Design review of a minibinder against Geomonas 3-hydroxyacyl-ACP dehydratase

Target sequence: MNSIIAKEITASRLGAESDSEGGCRGRYRFDAGFAGFDGHFPGFPILPAIVEIHSVVSLVGAVRQTPQRLVSVQDAKFLNPVRPGQELQVACRPRTVQGKELCDAKLTVGEVTVATMLLELALEESP

Starting binder, 65 residues: MKKLNVEAVLFANLPPGTSISFELDPEDDDYTGVPKKMTDKDGKEYTDEEIEKYAEAYEEWLEKQ

The site combines a strand edge with a largely hydrophobic patch. The binder's first strand pairs with the target backbone from Val71 to Phe78, its first helix meets target His40, Ala49 and Ile50, and its second helix reaches target Asp38. Every structure here is computed rather than measured, as is every verdict on whether binding rises, falls or holds. Swapped residues always belong to the binder, and the residues they touch belong to the target.

The first mutant pairs Glu7→Tyr with Leu24→Val. Glu7 rests on Ile50, while Leu24 lies against Leu70 and pairs with the Val71 backbone. Modelled with the target, the mutant seems no different as a binder, so the starting sequence remains the working design. Tyr7 only grazes Ile50, while Val24 keeps the old contacts and adds packing on Val71. Small gains and losses may cancel.

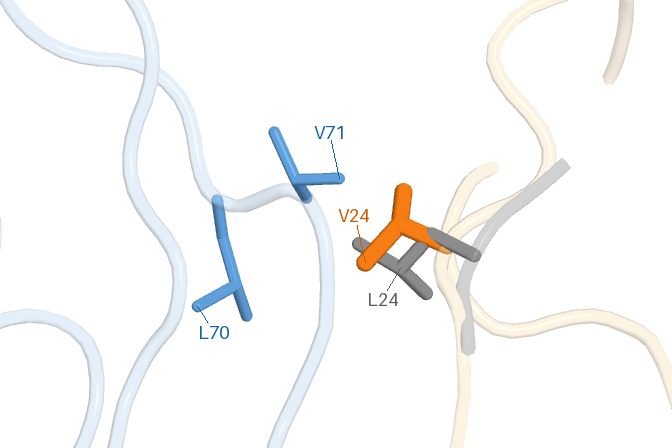
Leu24→Val beside target Leu70 and Val71, with the old side chain gray, the new one orange and target residues blue. Each close-up shows one of several predicted models, with close polar atoms joined by dashes; only those that persist from model to model count as bonds in the text.

Ala12→Ser alters a loop residue that brushes His40 and Phe41. Relative to the working design, the predicted interaction is neither stronger nor weaker, and the swap is set aside. Serine sits just as loosely, its hydroxyl apparently finding no partner.

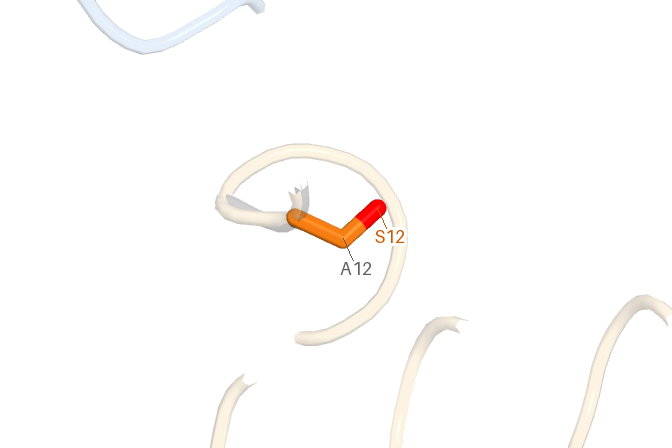
Ala12→Ser, with no target residue close enough to draw.

Gly17→Leu comes with Tyr31→Trp. Gly17 pairs with the Phe78 backbone, and Tyr31 nestles among Met1, Ile50, His54 and Leu70, hydrogen bonding to His54. With both applied, predicted binding is reduced, and neither is kept. The model cannot place this mutant reliably. Leucine may strain a backbone suited to glycine, or tryptophan may overfill the tyrosine's niche.

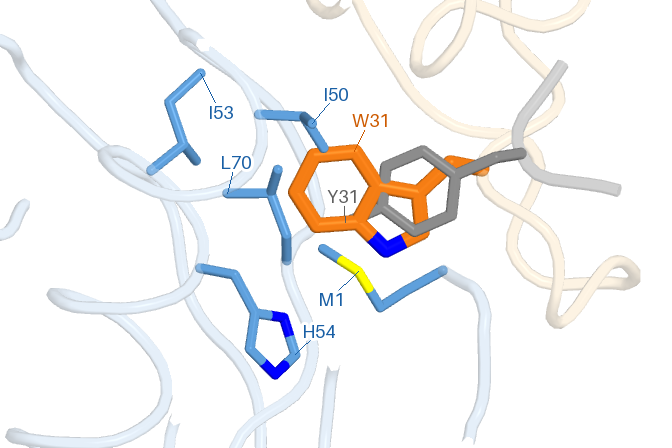
Tyr31→Trp with target Met1, Ile50, Ile53, His54 and Leu70.

Phe11→Pro and Phe22→Tyr change two aromatics. Phe11 contacts His40, Pro48 and Ile50 and bonds to His40 through its backbone, while Phe22 covers Leu70 and Val73. Under these swaps, computed affinity drops sharply, and the pair is discarded. No dependable pose emerges. Proline removes a ring and a backbone NH from the helix, and tyrosine brings a hydroxyl to a greasy surface, so either could be responsible.

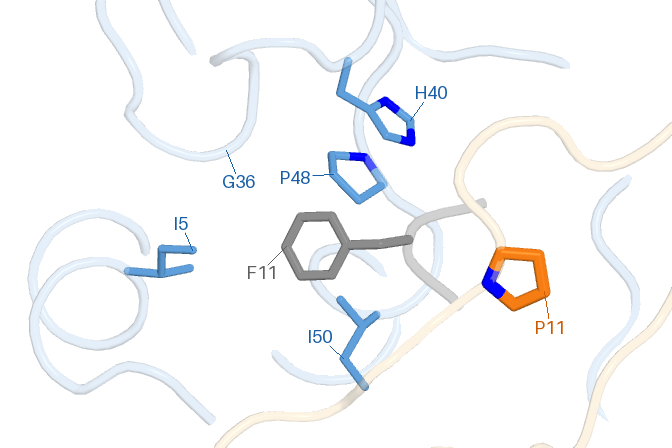
Phe11→Pro, laid onto the earlier design's pose, with target Ile5, Gly36, His40, Pro48 and Ile50.

Ala12→Gly revisits the light contact with His40 and Phe41, alongside Thr18→Val, where threonine pairs with the Phe78 backbone. The modelled mutant appears to bind more strongly and becomes the working design. Both positions keep their contacts, while binder Trp61 shifts from target Gly39 to Ile5. Glycine may ease the loop and valine may steady the strand, but their contributions cannot be separated.

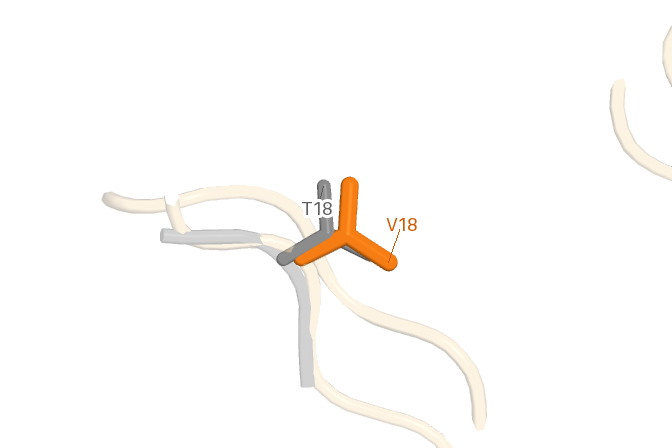
Thr18→Val, with no target residue within drawing range.

Pro35→Val falls in the binder's second strand, where proline has no lasting target contact. Against the working design, the predicted interaction is stronger, and the swap is kept. Valine is equally remote, but binder Leu10 gains packing on target Ile53 and Trp61 returns from Ile5 to Gly39. The benefit is probably indirect, since valine suits a strand and restores a backbone NH.

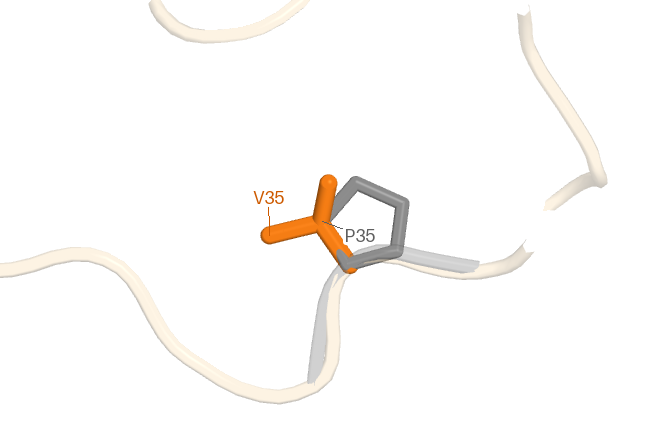
Pro35→Val, with no target residue near enough to show.

Leu4→Phe and Asp29→Asn change loop residues that make no steady contact with the target. With these applied, binding is expected to be enhanced, and both join the working design. Phe4 stays off the interface, while Asn29 forms a backbone hydrogen bond with Met1. Binder Ile20 and Ser21 gain bonds to the target's Asp75 backbone, and Glu7's bond moves from Met1 to Asn2, though Leu10 leaves Ile53 and Gly12 loses a bond to His40. The binder seems to settle differently, with neither swap clearly responsible.

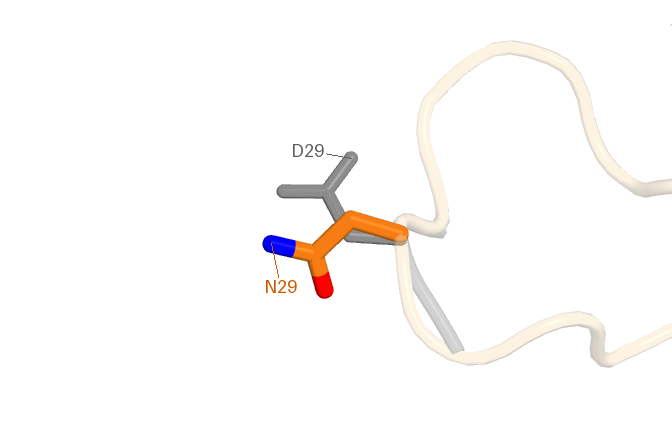
Asp29→Asn, with no target residue close enough to appear.

Glu7→Asn shortens a side chain that now touches Met1, Asn2 and Ile50 and bonds to the Asn2 backbone. Computed affinity goes down, so glutamate stays. Asparagine merely skims Met1 and Ile50. Reach may matter more than charge, since the larger tyrosine is tolerated in the earlier paired mutant.

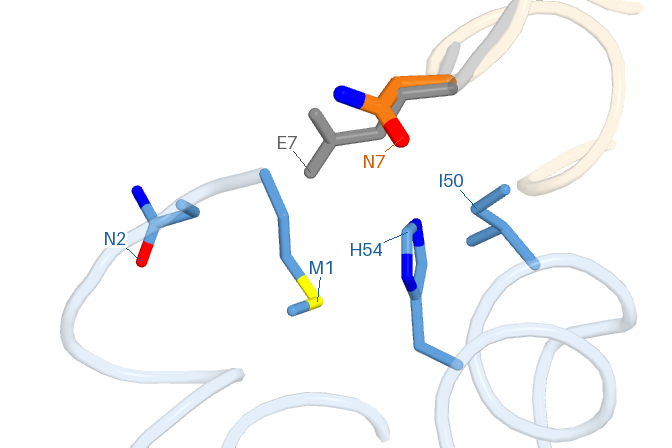
Glu7→Asn with target Met1, Asn2, Ile50 and His54.

Leu14→Tyr enlarges a loop residue in slight contact with Ala49 and Phe78. In the modelled complex the mutant looks like a weaker binder, and it is dropped. Tyrosine makes no stable target contact, suggesting that its ring fits poorly where leucine sits.

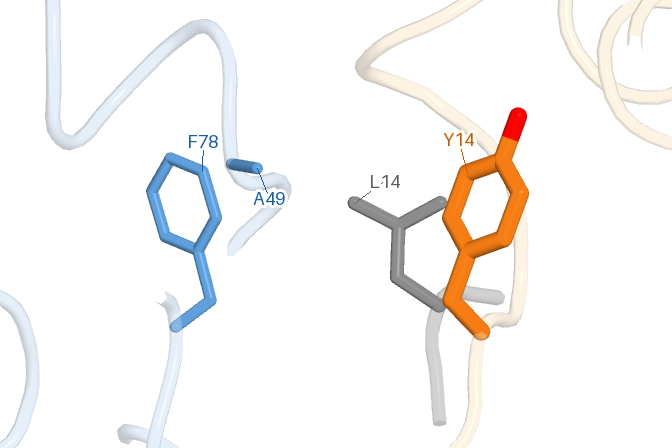
Leu14→Tyr beside target Ala49 and Phe78.

Ser19→Gln and Ser21→Leu lie along the pairing strand. Ser19 brushes Asp75, Ala76 and Lys77, and Ser21 bonds to the Asp75 backbone. The predicted interaction is about as strong as the working design's, which stands. Gln19 bonds to Asp75 and lies against Lys77, and Leu21 packs against Gln74 and Asp75. These gains may be offset by the loss of Ser21's bond and of backbone bonds from binder Ile20 and Asn29.

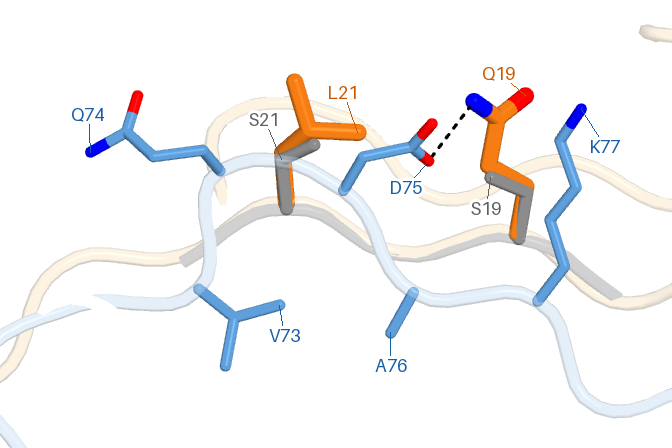
Ser19→Gln and Ser21→Leu along target Val73 to Lys77.

Asn13→Met accompanies Phe22→Leu. Asn13 leans on Phe41, and Phe22 now spans Ile53, Leu70 and Val73. With both in place, modelled binding is reduced, and they are not retained. Met13 still meets Phe41, but Leu22 holds only Val73, and binder Glu23 slips off target Ser72. Leucine is probably too small to cover this patch, though methionine may share the cost.

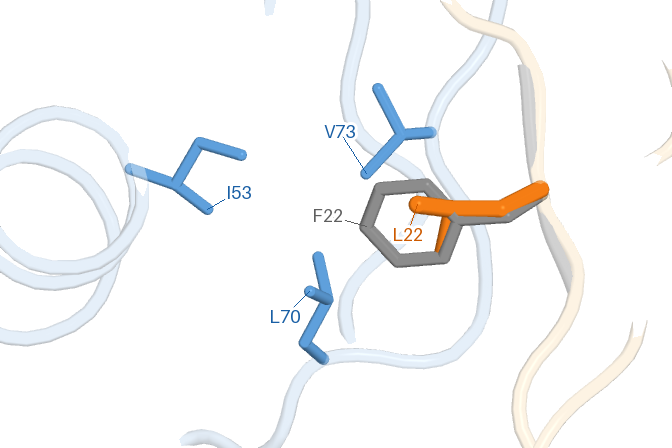
Phe22→Leu with target Ile53, Leu70 and Val73.

Leu14→Tyr returns with Tyr58→Ile. Leu14 grazes Ala49 and Phe78, and Tyr58 grazes Asn2. Under this pair, predicted affinity falls steeply, and the working design is unchanged. Neither new residue holds a target contact, while binder Glu7 loses Met1 and its bond to Asn2, and Leu10 loses its bond to Ile50. The drop exceeds that of Leu14→Tyr alone, hinting that Tyr58 helps position the binder.

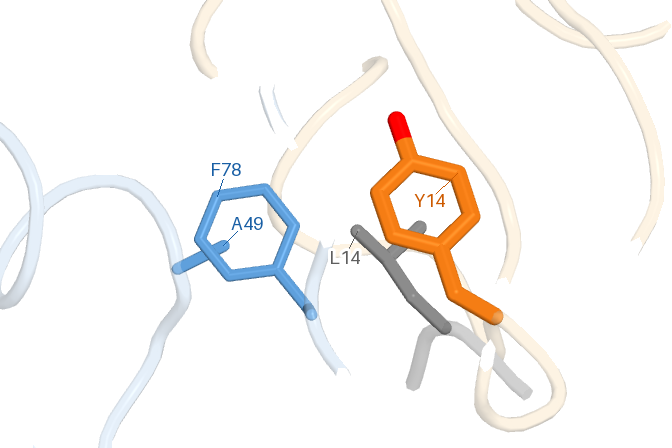
Leu14→Tyr in the paired mutant, with target Ala49 and Phe78.

Phe22→Leu is next combined with Tyr31→Phe. Phe22 covers Ile53, Leu70 and Val73, while Tyr31 touches Met1, Ile50 and Leu70 and bonds to His54. The modelled mutant is seemingly a weaker binder and is set aside. Leu22 again keeps only Val73, and Phe31 keeps only Met1. The missing hydroxyl may have anchored that ring through His54, but its effect is not isolated.

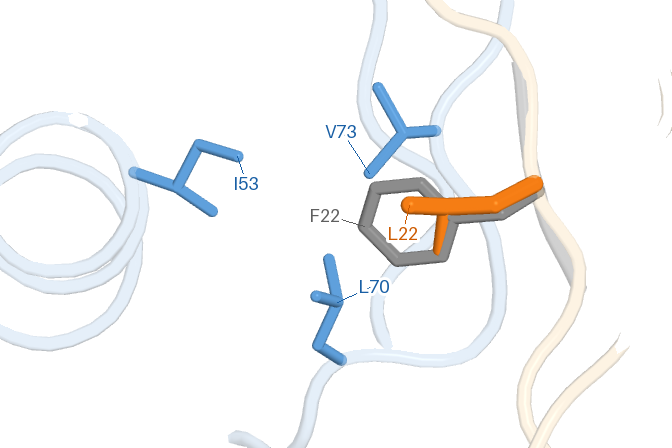
Phe22→Leu in this pairing, beside target Ile53, Leu70 and Val73.

Leu14→Ala and Glu23→Asp shorten two side chains, the first lightly touching Ala49 and Phe78, the second resting on Ser72. Relative to the working design, the computed interaction is much weaker, so neither is adopted. Ala14 packs against Ala49, and Asp23 only skims Val71 and Ser72. These changes hardly explain so large a loss, although aspartate is a poor strand former and alanine could leave a gap within the binder.

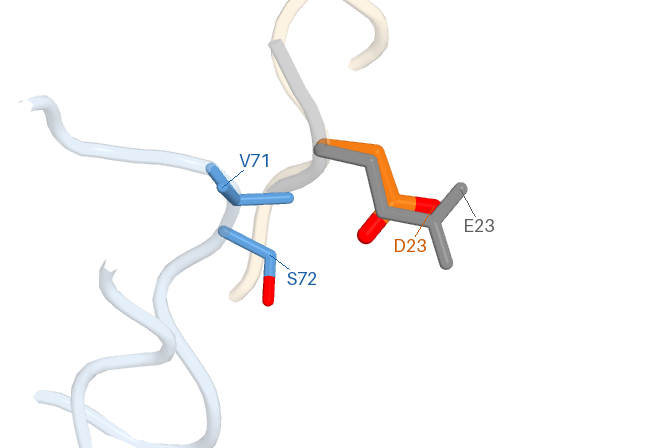
Glu23→Asp beside target Val71 and Ser72.

Leu24→Phe comes with Gln65→Ala. Leu24 meets Leu70 and the Val71 backbone, and the terminal Gln65 brushes Ile4 and Asp38. With these applied, predicted binding is greatly reduced, and both are discarded. Phe24 keeps leucine's contacts and adds packing on Val71, while Ala65 loses touch. Binder Asn29 loses its bond to Met1 and Tyr31 leaves Ile50. Since the smaller valine is tolerated earlier, the ring may be crowding its neighbours.

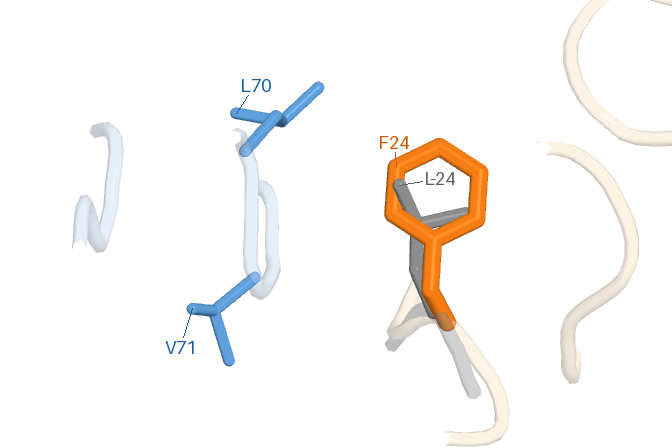
Leu24→Phe with target Leu70 and Val71.

Gly12→Ala and Val35→Pro restore two starting residues. Gly12 skims His40 and Phe41, and Val35 lies away from the target. Computed affinity goes down markedly, so glycine and valine stay. Local contacts are unchanged, yet binder Glu7 loses Met1 and its bond to Asn2, and Ile20 loses its bond to Asp75. This fits an indirect role for Val35, and possibly Gly12.

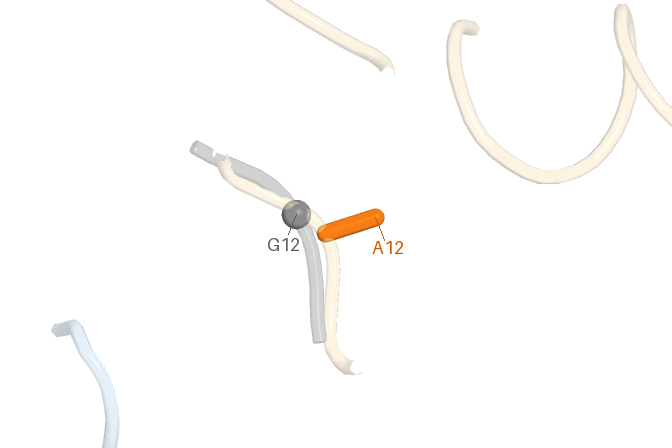
Gly12→Ala, with no target residue close enough to draw.

Ser21→Ala joins Trp61→Tyr. Ser21 bonds to the Asp75 backbone, while Trp61 spreads over Asn2, Ile5, Ala35 and Asp38 and bonds to the Ala35 backbone. The mutant is modelled as a weaker binder and is not kept. Ala21 just brushes Val73 and Gln74, and Tyr61 retains only Ile5 and Asp38. Both hydrogen bonds disappear, and unlike leucine at position 21, alanine offers little packing in exchange.

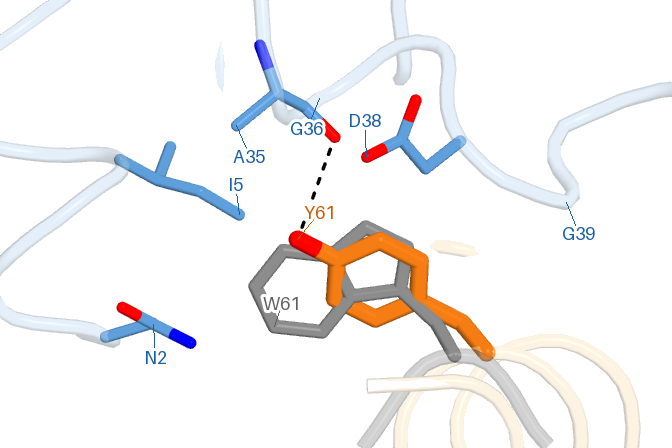
Trp61→Tyr with target Asn2, Ile5, Ala35, Gly36, Asp38 and Gly39.

The best design carries Leu4→Phe, Ala12→Gly, Thr18→Val, Asp29→Asn and Pro35→Val. It is predicted to bind far better than the start, with a confidently modelled interface.

Final sequence: MKKFNVEAVLFGNLPPGVSISFELDPEDNDYTGVVKKMTDKDGKEYTDEEIEKYAEAYEEWLEKQ

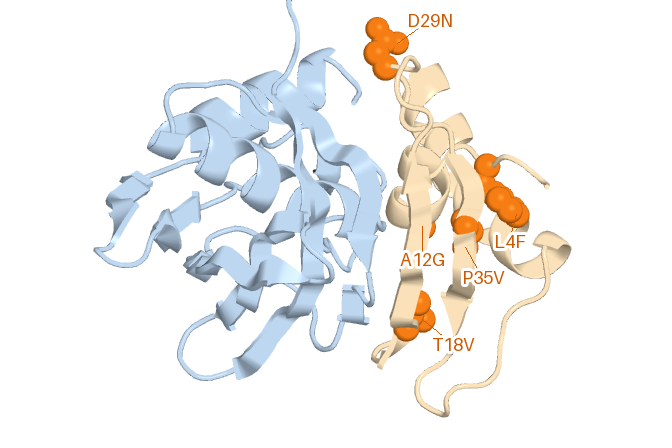
The final complex, with the target pale blue, the binder pale orange and side chains that differ from the start as orange spheres.

The predictions favor a binder whose residues 17 to 24 pair with the target backbone from Val71 to Phe78, with Leu10 bonded to target Ala49 and Ile50. Aromatics carry much of the packing: Phe11 by target His40 and Pro48, Phe22 across Ile53, Leu70 and Val73, Tyr31 with its hydroxyl at His54, and Trp61 reaching Ile5 and Ala35. They also favor a long side chain at binder position 7, leucine at 14, a modest aliphatic residue at 24 and valine at 35, while 19 and 21 tolerate larger residues together.

The modelled gains come from swaps with little side-chain contact, so the binder's own shape deserves attention. The predictions argue against Asn7, Tyr14 and Pro35. Less certainly, because the swaps come in pairs, they also discourage altering the interface aromatics or Tyr58, shortening Leu14 or Glu23, and enlarging Gly17 or Leu24.